Minibinder variants against adenylyl-sulfate kinase

The target is a bacterial adenylyl-sulfate kinase.

Target sequence: MTQESRGCTIWLTGLSGAGKSTISTHLVPLLKERGCKVEVLDGDIVRTNLSKGLGFSKEDRDTNIRRIGFVCHLLTRNGVFVIAAAISPYRSVREENRRLIKDFVEVYVKASLETCIERDVKGLYKKALAGEIKSFTGVSDPYEPPENPELICDTEHESPAESAQKIIRKLEELGYIMKDSREFHNAEGSNQRDGKAAAQMPNLVDRIKG

Starting binder sequence: NMTPSEREARDLREILKLFWKLLRREGVEPETKAVYKKIIRDLRAALYQLAAEFGVEIDEADEAVDDALLNAN

Folding the sequences together gives this model.
């Protein structure tokens, strides 16, 4: 029992070019200022380490998202605020991760496909529209918006800094971080941490997965 | 082509490699390093358990070199 504060997964879902990585960049310092341990799982780290050997079928995309979810689960249960920035186009696997992680804040980073194509940050939409990239979410393959996200960040009508502040306020509202330090707080944290009761630990694999 | 246990071990191994990279980054705060070390220990133990129960191979080259780093304070 060395971890006293709750961790949380902040899951940013949305089309390529919607603003997920930019929001993450603004969010990290805000969480650190509040004393949170913070980790970011974004494109380069995920692509290099978790997506290896996977293609773009639904099955492979779901496998990728489950791997990211499991990493988030491990971090969250150890008191880390983990920001996962992934298109994650299919609703069912995002809901699987919600059930696994429990302390899961889904943020729909919303921008129209037209806006994402206009932004085209890495030239990927141009290549996909020209047929050079097959199986591209939003062009040839579907994106399924969340039905009940904890938060929507409409990046066509708010800046990344505004979006990051909205996420901070949601975390305060849900009790993951404390509001202004001048407020009195009755800490109603999750008590799912401990246990001790180490004497009844069965199988380590089951506990890690569980 | 892969059994379920082999697939699980592959996933755990890729996740373990990620946490080693996270631990080695510059500027990681000591409290966060402690979390990564705990997770790495748990993941290694899970891989050894899979090997014992199901005969899954463990890549010794990826794991042995870092025991000193893992146990360093």
């Amino acid at each position: 029992m060395t971890q006293e504060s709750r961790g949380c997964t902040i899951w940013l879902t949305g089309l390529s070019g919607a603003g997920k990585s930019t929001i993450s960049t603004h969010l990290v310092p805000l969480l650190k200022e509040r004393g949170c341990k913070v980790e970011v799982l974004d494109g380069d780290i995920v692509r290099t380490n978790l997506s290896k050997g996977l293609g773009f079928s639904k099955e492979d995309r779901d496998t990728n998202i489950r791997r990211i979810g499991f990493v988030c689960h491990l971090l969250t249960r150890n008191g880390v605020f983990v920001i996962a920035a992934a298109i994650s186009p299919y609703r069912s696997v995002r809901e699987e991760n919600r059930r696994l992680i429990k302390d899961f804040v889904e943020v729909y980073v919303k921008a129209s496909l037209e806006t994402c194509i206009e932004r085209d940050v890495k030239g990927l939409y141009k290549k996909a529209l020209a047929g050079e990239i097959k199986s591209f979410t939003g062009v040839s393959d579907p994106y399924e918006p969340p039905e009940n996200p904890e938060l929507i960040c409409d990046t066509e009508h708010e800046s990344p800094a505004e979006s990051a502040q909205k996420i901070i306020r949601k975390l305060e509202e849900l009790g993951y971080i404390m509001k202004d330090s001048r407020e009195f707080h009755n800490a109603e944290g999750s008590n799912q941490r401990d246990g001790k009761a180490a004497a009844q630990m069965p199988n380590l694999v089951d506990r890690i997965k569980g | 082509n892969m059994t379920p246990s082999e697939r699980e071990a592959r996933d755990l191994r890729e996740i373990l490699k990620l946490f080693w990279k996270l631990l080695r980054r510059e500027g990681v705060e000591p409290e966060t390093k402690a979390v990564y070390k705990k997770i790495i220990r748990d993941l290694r133990a899970a891989l050894y358990q899979l090997a014992a129960e199901f005969g899954v191979e463990i890549d010794e080259a990826d794991e042995a070199v870092d025991d000193a780093l893992l146990n360093a304070n």

All structures and changes in binding described here are computed predictions, and none has been measured.

Trial 1. The starting design, our first template, receives L18F, R25H, I39L and E53N. Binder L18 rests on target N49, L50 and V71, R25 forms a salt bridge with target E39, I39 lies against target L74 and L75, and E53 has no stable partner. The set likely disfavors complex formation strongly, so the template stays. F18 additionally reaches target L41 and I45, but H25 loses the salt bridge and L39 keeps only target L74. Those losses may outweigh the ring's broader coverage.

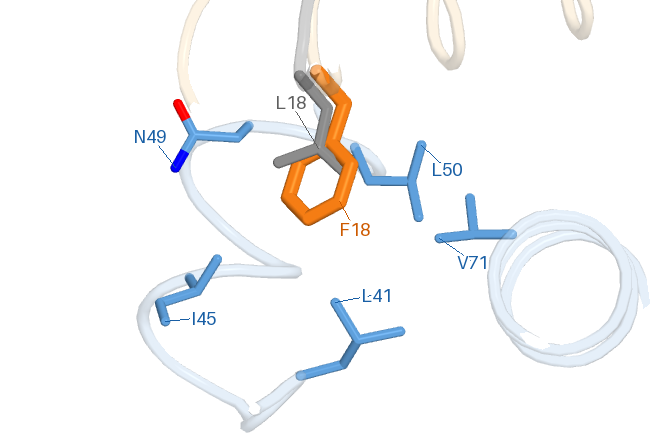
L18F beside target L41, I45, N49, L50 and V71, with the old side chain gray, the new one orange and target residues blue. Throughout, dashed lines are the polar contacts of just the one model drawn; the text follows the consensus of the predictions, so the two can differ.

Trial 2. E8I replaces a glutamate that grazes target K209, and I15Y an isoleucine seated on target F70 and V71. The predicted outcome is a loss of affinity, and neither is kept. I8 makes no lasting contact, while Y15 adds target L50 and R67. More contact need not mean a better fit: tyrosine may be too bulky or polar here, though its effect is not isolated.

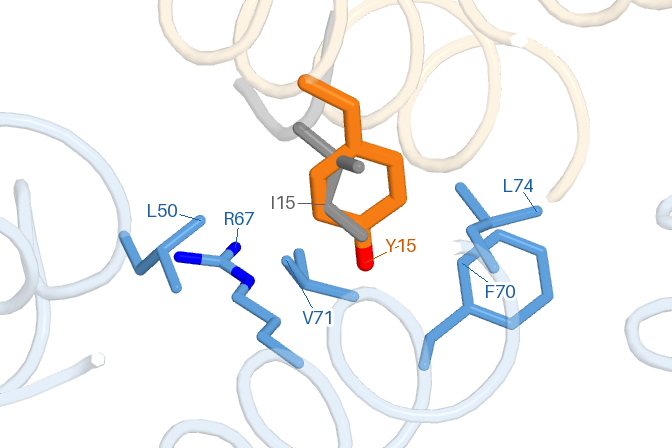
I15Y among target L50, R67, F70, V71 and L74.

Trial 3. D11E lengthens an aspartate that lies against target R67 and pairs with its charge, and T32M replaces a threonine just brushing target K37. Predicted affinity goes up, and this variant becomes the template. E11 keeps the salt bridge, and M32 settles on target K37 and V80. Binder L12 and E31 pick up target F70 and K37 respectively, binder V35 shifts from target K37 and N78 to V80, and binder R10 no longer sits close to target R67. Added nonpolar packing and less charge repulsion could both help, but neither mutation can be credited alone.

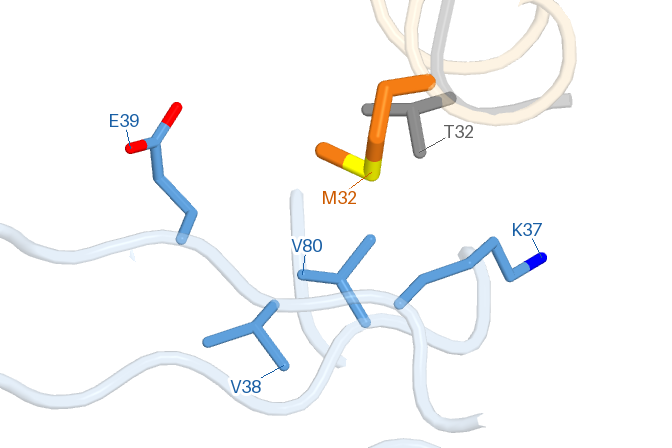
T32M with target K37, V38, E39 and V80.

Trial 4. Next come E8S, L22P, D42S and L50N. In this template, binder E8 forms a salt bridge with target K209. The others make only glancing contacts: L22 with target E39 and I45, D42 with target L204 and I208, and L50 with target V205. The substitutions sharply reduce modelled affinity and are dropped. None of the new residues holds a contact, binder I15 and L18 lose target V71, and binder K21 loses its hydrogen bond to target N49. Proline distorting the first helix would plausibly explain these wider losses.

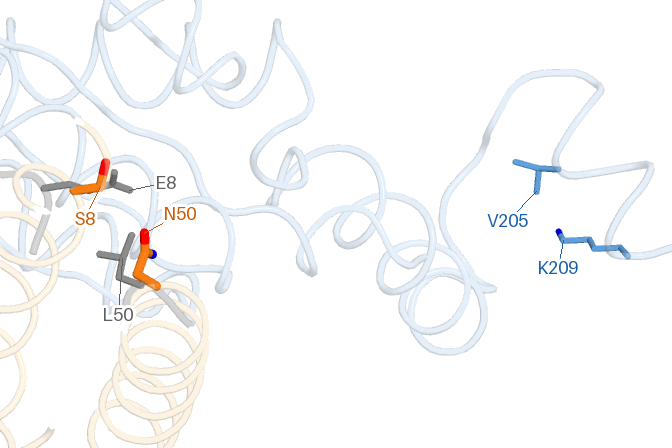
E8S and L50N with target V205 and K209.

Trial 5. Y36R, K38S, I39L and L50W all fall in the second helix. Binder Y36 and K38 hydrogen-bond to target E39 and N78 respectively, I39 covers target L74 and L75, and L50 skims target V205. With these mutations, the binder is expected to bind far more loosely, so the template stands. No reliable bound arrangement emerges, leaving no new contacts to read. Replacing both hydrogen-bonding residues at once is one possible cause.

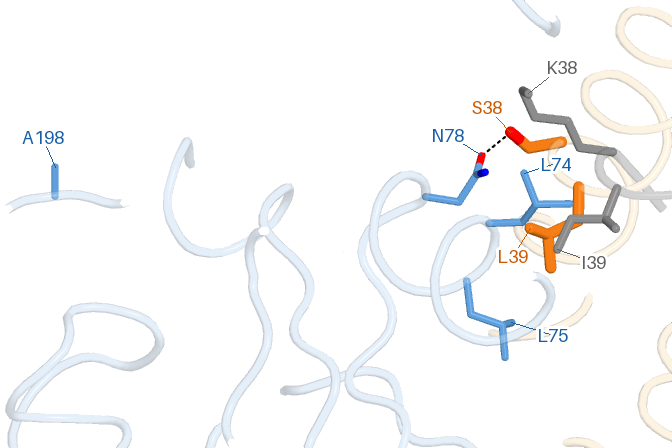
I39L and K38S with target L74, L75, N78 and A198.

Trial 6. L18F is paired with K21F. Binder L18 touches target N49, L50 and V71, while K21 lies along target N49 and hydrogen-bonds to it. The pair likely leaves complex formation about the same, and is not carried forward. F18 extends to target L41 and I45, and F21 stays on target N49 without the hydrogen bond. Added packing may be balancing lost polar interactions, which include binder E8's salt bridge to target K209.

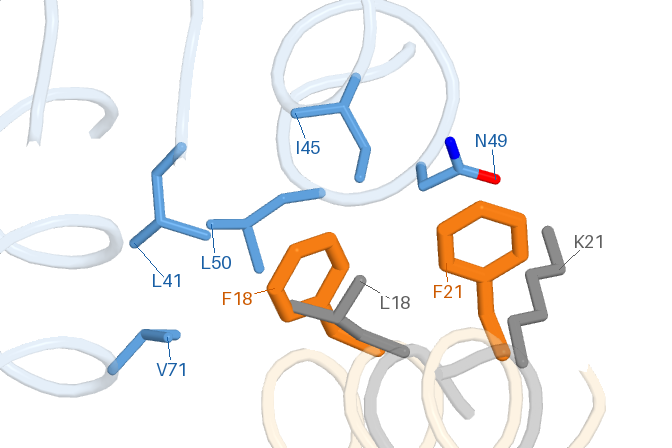
L18F and K21F with target L41, I45, N49, L50 and V71.

Trial 7. This variant combines E14I, K21F, L47P and Q49E. Binder E14 grazes target N49, K21 hydrogen-bonds to it, and L47 has no stable partner. Binder Q49 rests on target V205 and hydrogen-bonds to target N203 and the L204 backbone. The prediction is essentially no change in affinity, and the template remains. I14 meets target L50 and R67, F21 stays on target N49, and E49 disengages. Either the new packing compensates, or the contacts near the target's C-terminus are worth little.

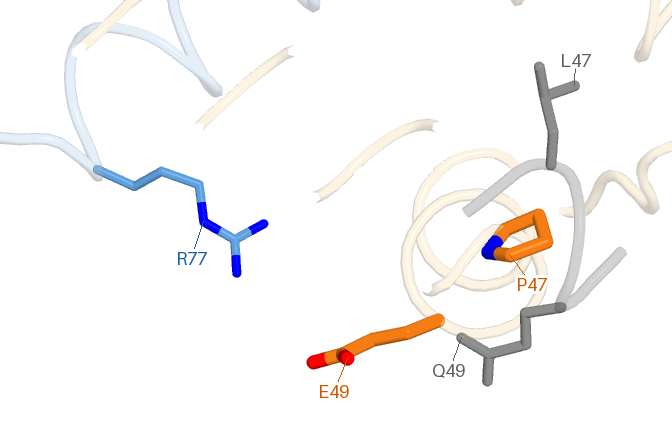
Q49E and L47P with target R77, the old binder superimposed on the new pose.

Trial 8. The mutations are E11Q, L22D, V35L and D42N. Binder E11 pairs with target R67 and V35 sits on target V80, while L22 lightly touches target E39 and I45, and D42 target L204 and I208. Computed affinity goes down steeply, and the set is discarded. The variant cannot be placed on the target with confidence, so any explanation is tentative. Q11 would forfeit the salt bridge, and D22 would put a negative charge near target E39.

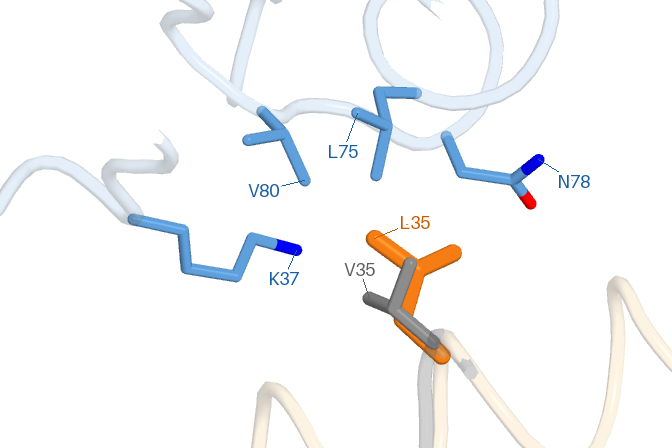
V35L with target K37, L75, N78 and V80, the variant superimposed on the earlier design's pose.

Trial 9. E8L, E14Y, L18P and L22G all alter the first helix. Binder E8 pairs with target K209, L18 covers target N49, L50 and V71, E14 skims target N49, and L22 skims target E39 and I45. The substitutions greatly reduce predicted affinity and are not retained. Y14 reaches target R67, but P18 holds only target L50, and L8 and G22 have no lasting contacts. Proline and glycine probably destabilize the helix while also removing nonpolar surface.

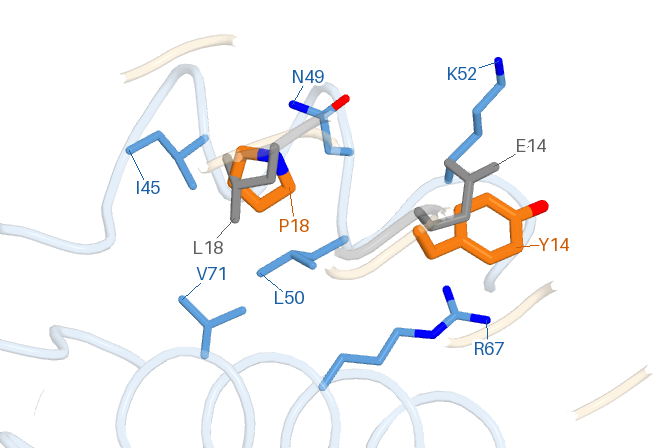
L18P and E14Y with target I45, N49, L50, K52, R67 and V71.

Trial 10. Here the template takes L12A, K21N, I39M and A46Y. Binder L12 lies on target F70, K21 on target N49, and I39 on target L74 and L75, while A46 brushes target L204, V205 and I208. The resulting binder is modelled to bind more loosely and is set aside. A12 loses target F70, N21 keeps just the hydrogen bond to target N49, M39 trades target L75 for N78, and binder L43 leaves target L74. Y46 gains target L204, R207 and I208, apparently too little to offset the thinner hydrophobic packing elsewhere.

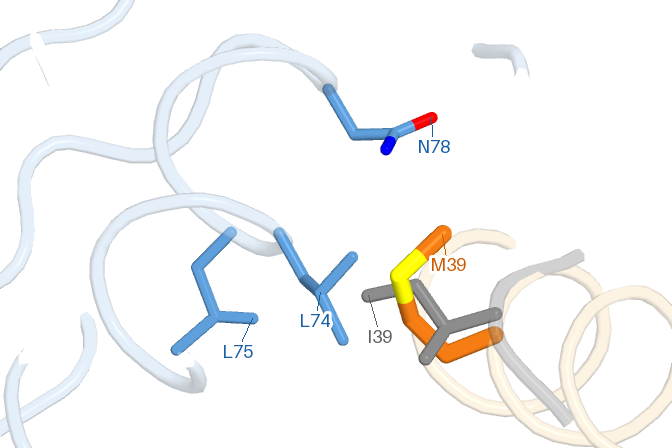
I39M with target L74, L75 and N78.

Trial 11. L22N, E31Y, M32F and I39W arrive together. Binder L22 grazes target E39 and I45, E31 leans on target K37, M32 on target K37 and V80, and I39 on target L74 and L75. The combination likely disfavors complex formation heavily, and the template is unchanged. There is no dependable model of this complex. Three new aromatic side chains may crowd the interface, but no contacts are available to confirm that.

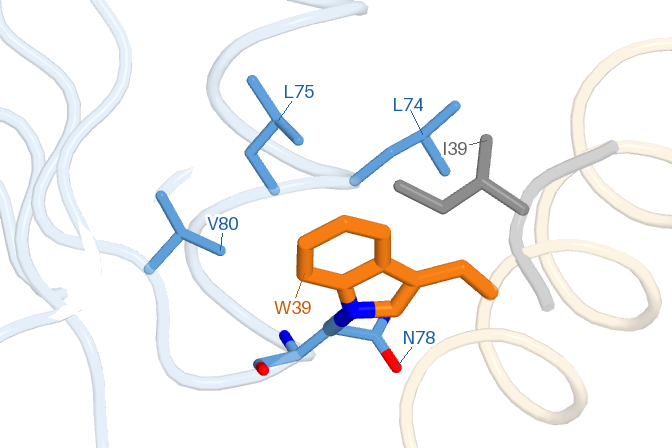
I39W with target L74, L75, N78 and V80.

Trial 12. L18F returns, now with D42N. Binder L18 sits on target N49, L50 and V71, and D42 only just reaches target L204 and I208. The predicted result is no real change in affinity, so neither is adopted. F18 adds target L41, and N42 remains marginal, near target I208, K209 and G210. Binder E8 switches its salt bridge from target K209 to R207, and binder L12 loses target F70. The site seems to accommodate phenylalanine, with no net benefit in this pairing.

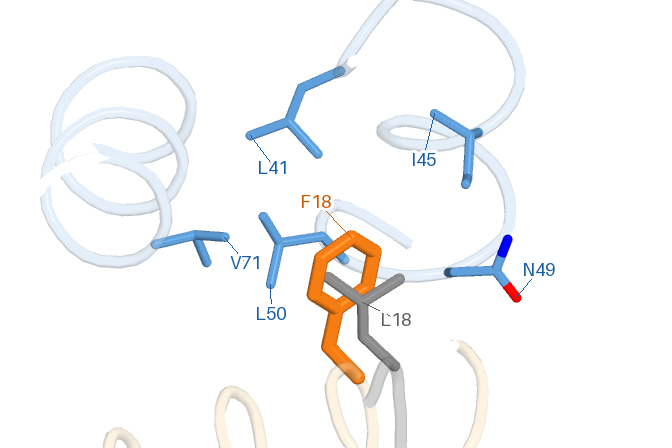
L18F with target L41, I45, N49, L50 and V71.

Trial 13. E14I, L16K, L18F and K21F run along the first helix. Binder E14 grazes target N49, L16 has no stable partner, L18 covers target N49, L50 and V71, and K21 hydrogen-bonds to target N49. Modelled affinity goes up, and all four enter the template. I14 and the neighboring I15 lie against target R67, F18 adds target L41 and I45, and F21 spans target I45 and N49. A more continuous nonpolar face may be responsible, since E14I, L18F and K21F have each appeared in neutral combinations. K16 makes no lasting contact, but an indirect contribution cannot be excluded.

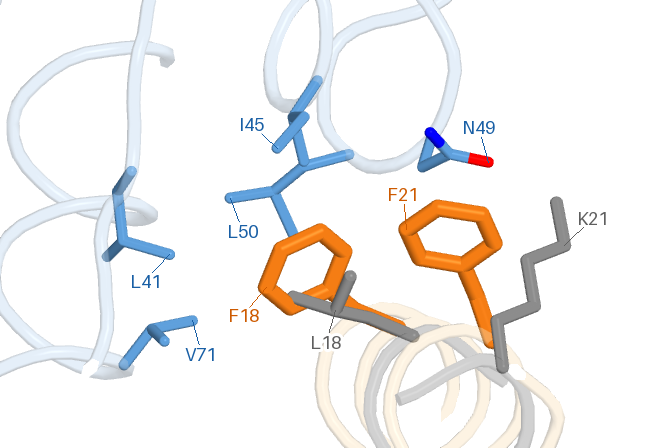
L18F and K21F beside target L41, I45, N49, L50 and V71.

Trial 14. V35Q replaces the valine on target V80, and Y36N the tyrosine that hydrogen-bonds to target E39 and rests on target L75. With both in place, the binder is expected to hold the target more loosely, so the template stays. Q35 hydrogen-bonds to target K37 and N78, and binder E29 gains a salt bridge with target K32, but N36 scarcely reaches target L75. The new polar contacts apparently cannot replace what the valine and tyrosine supply.

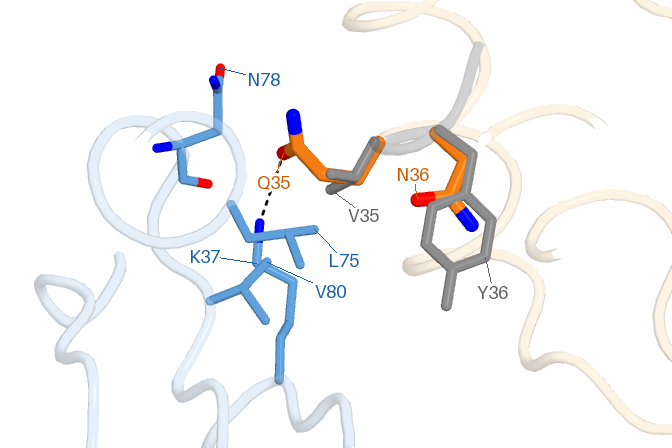
V35Q and Y36N with target K37, L75, N78 and V80, the old binder superimposed on the new pose.

Trial 15. The mutations are I15E, F21N, E31Q and V35N. Binder I15 contacts target R67, F70 and V71, F21 target I45 and N49, E31 target K37, and V35 target V80. Together they likely disfavor complex formation strongly, and none is kept. E15 retains only target F70, N21 hydrogen-bonds to target N49 but loses I45, Q31 stays on target K37, and N35 makes only faint contacts. Burying a carboxylate at position 15 is a plausible major cost, compounded by lost nonpolar packing.

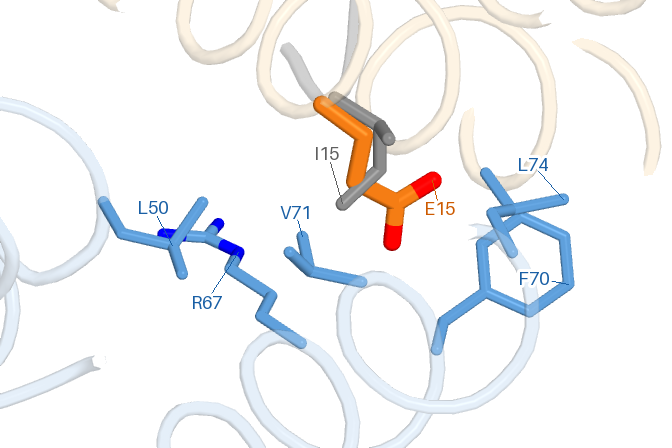
I15E with target L50, R67, F70, V71 and L74.

The best design overall is the template from trial 13, which carries D11E, E14I, L16K, L18F, K21F and T32M. It ranks far above the start in the predictions, and its interface is modelled with confidence.

Final binder sequence: NMTPSEREARELRIIKKFFWFLLRREGVEPEMKAVYKKIIRDLRAALYQLAAEFGVEIDEADEAVDDALLNAN

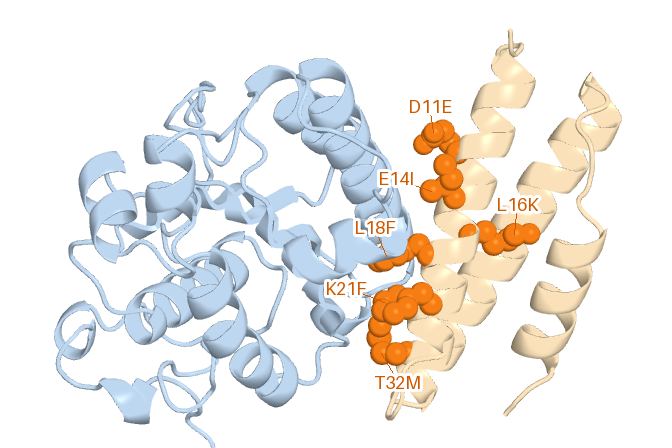
The whole final complex, with the target pale blue, the binder pale orange and side chains that differ from the start as orange spheres.

Against this target, the predictions favor a broad nonpolar face on two helices. On the binder's first helix, L12, I14 and I15 supply aliphatic side chains for target R67, F70 and V71, while F18, F19 and F21 spread aromatic rings over target L41, I45, N49, L50, V71, L74 and L75. On the second, medium-sized nonpolar residues suit: M32 and V35 at target V80, and I39 and L43 around target L74. Polar partners line the edge, with an acid at binder position 11 for target R67, binder R25 and Y36 for target E39, and binder K38 for target N78. Contacts with the target's C-terminal stretch appear dispensable.

Because the mutations come in groups, what to avoid at any one position is an inference. The predictions disfavor variants with proline or glycine at binder positions 18 and 22, an acid at 15 or 22, tyrosine at 15, or polar residues at 35. Every variant that replaces binder L22, R25, Y36 or I39 also ranks lower, so the predictions favor leaving those in place.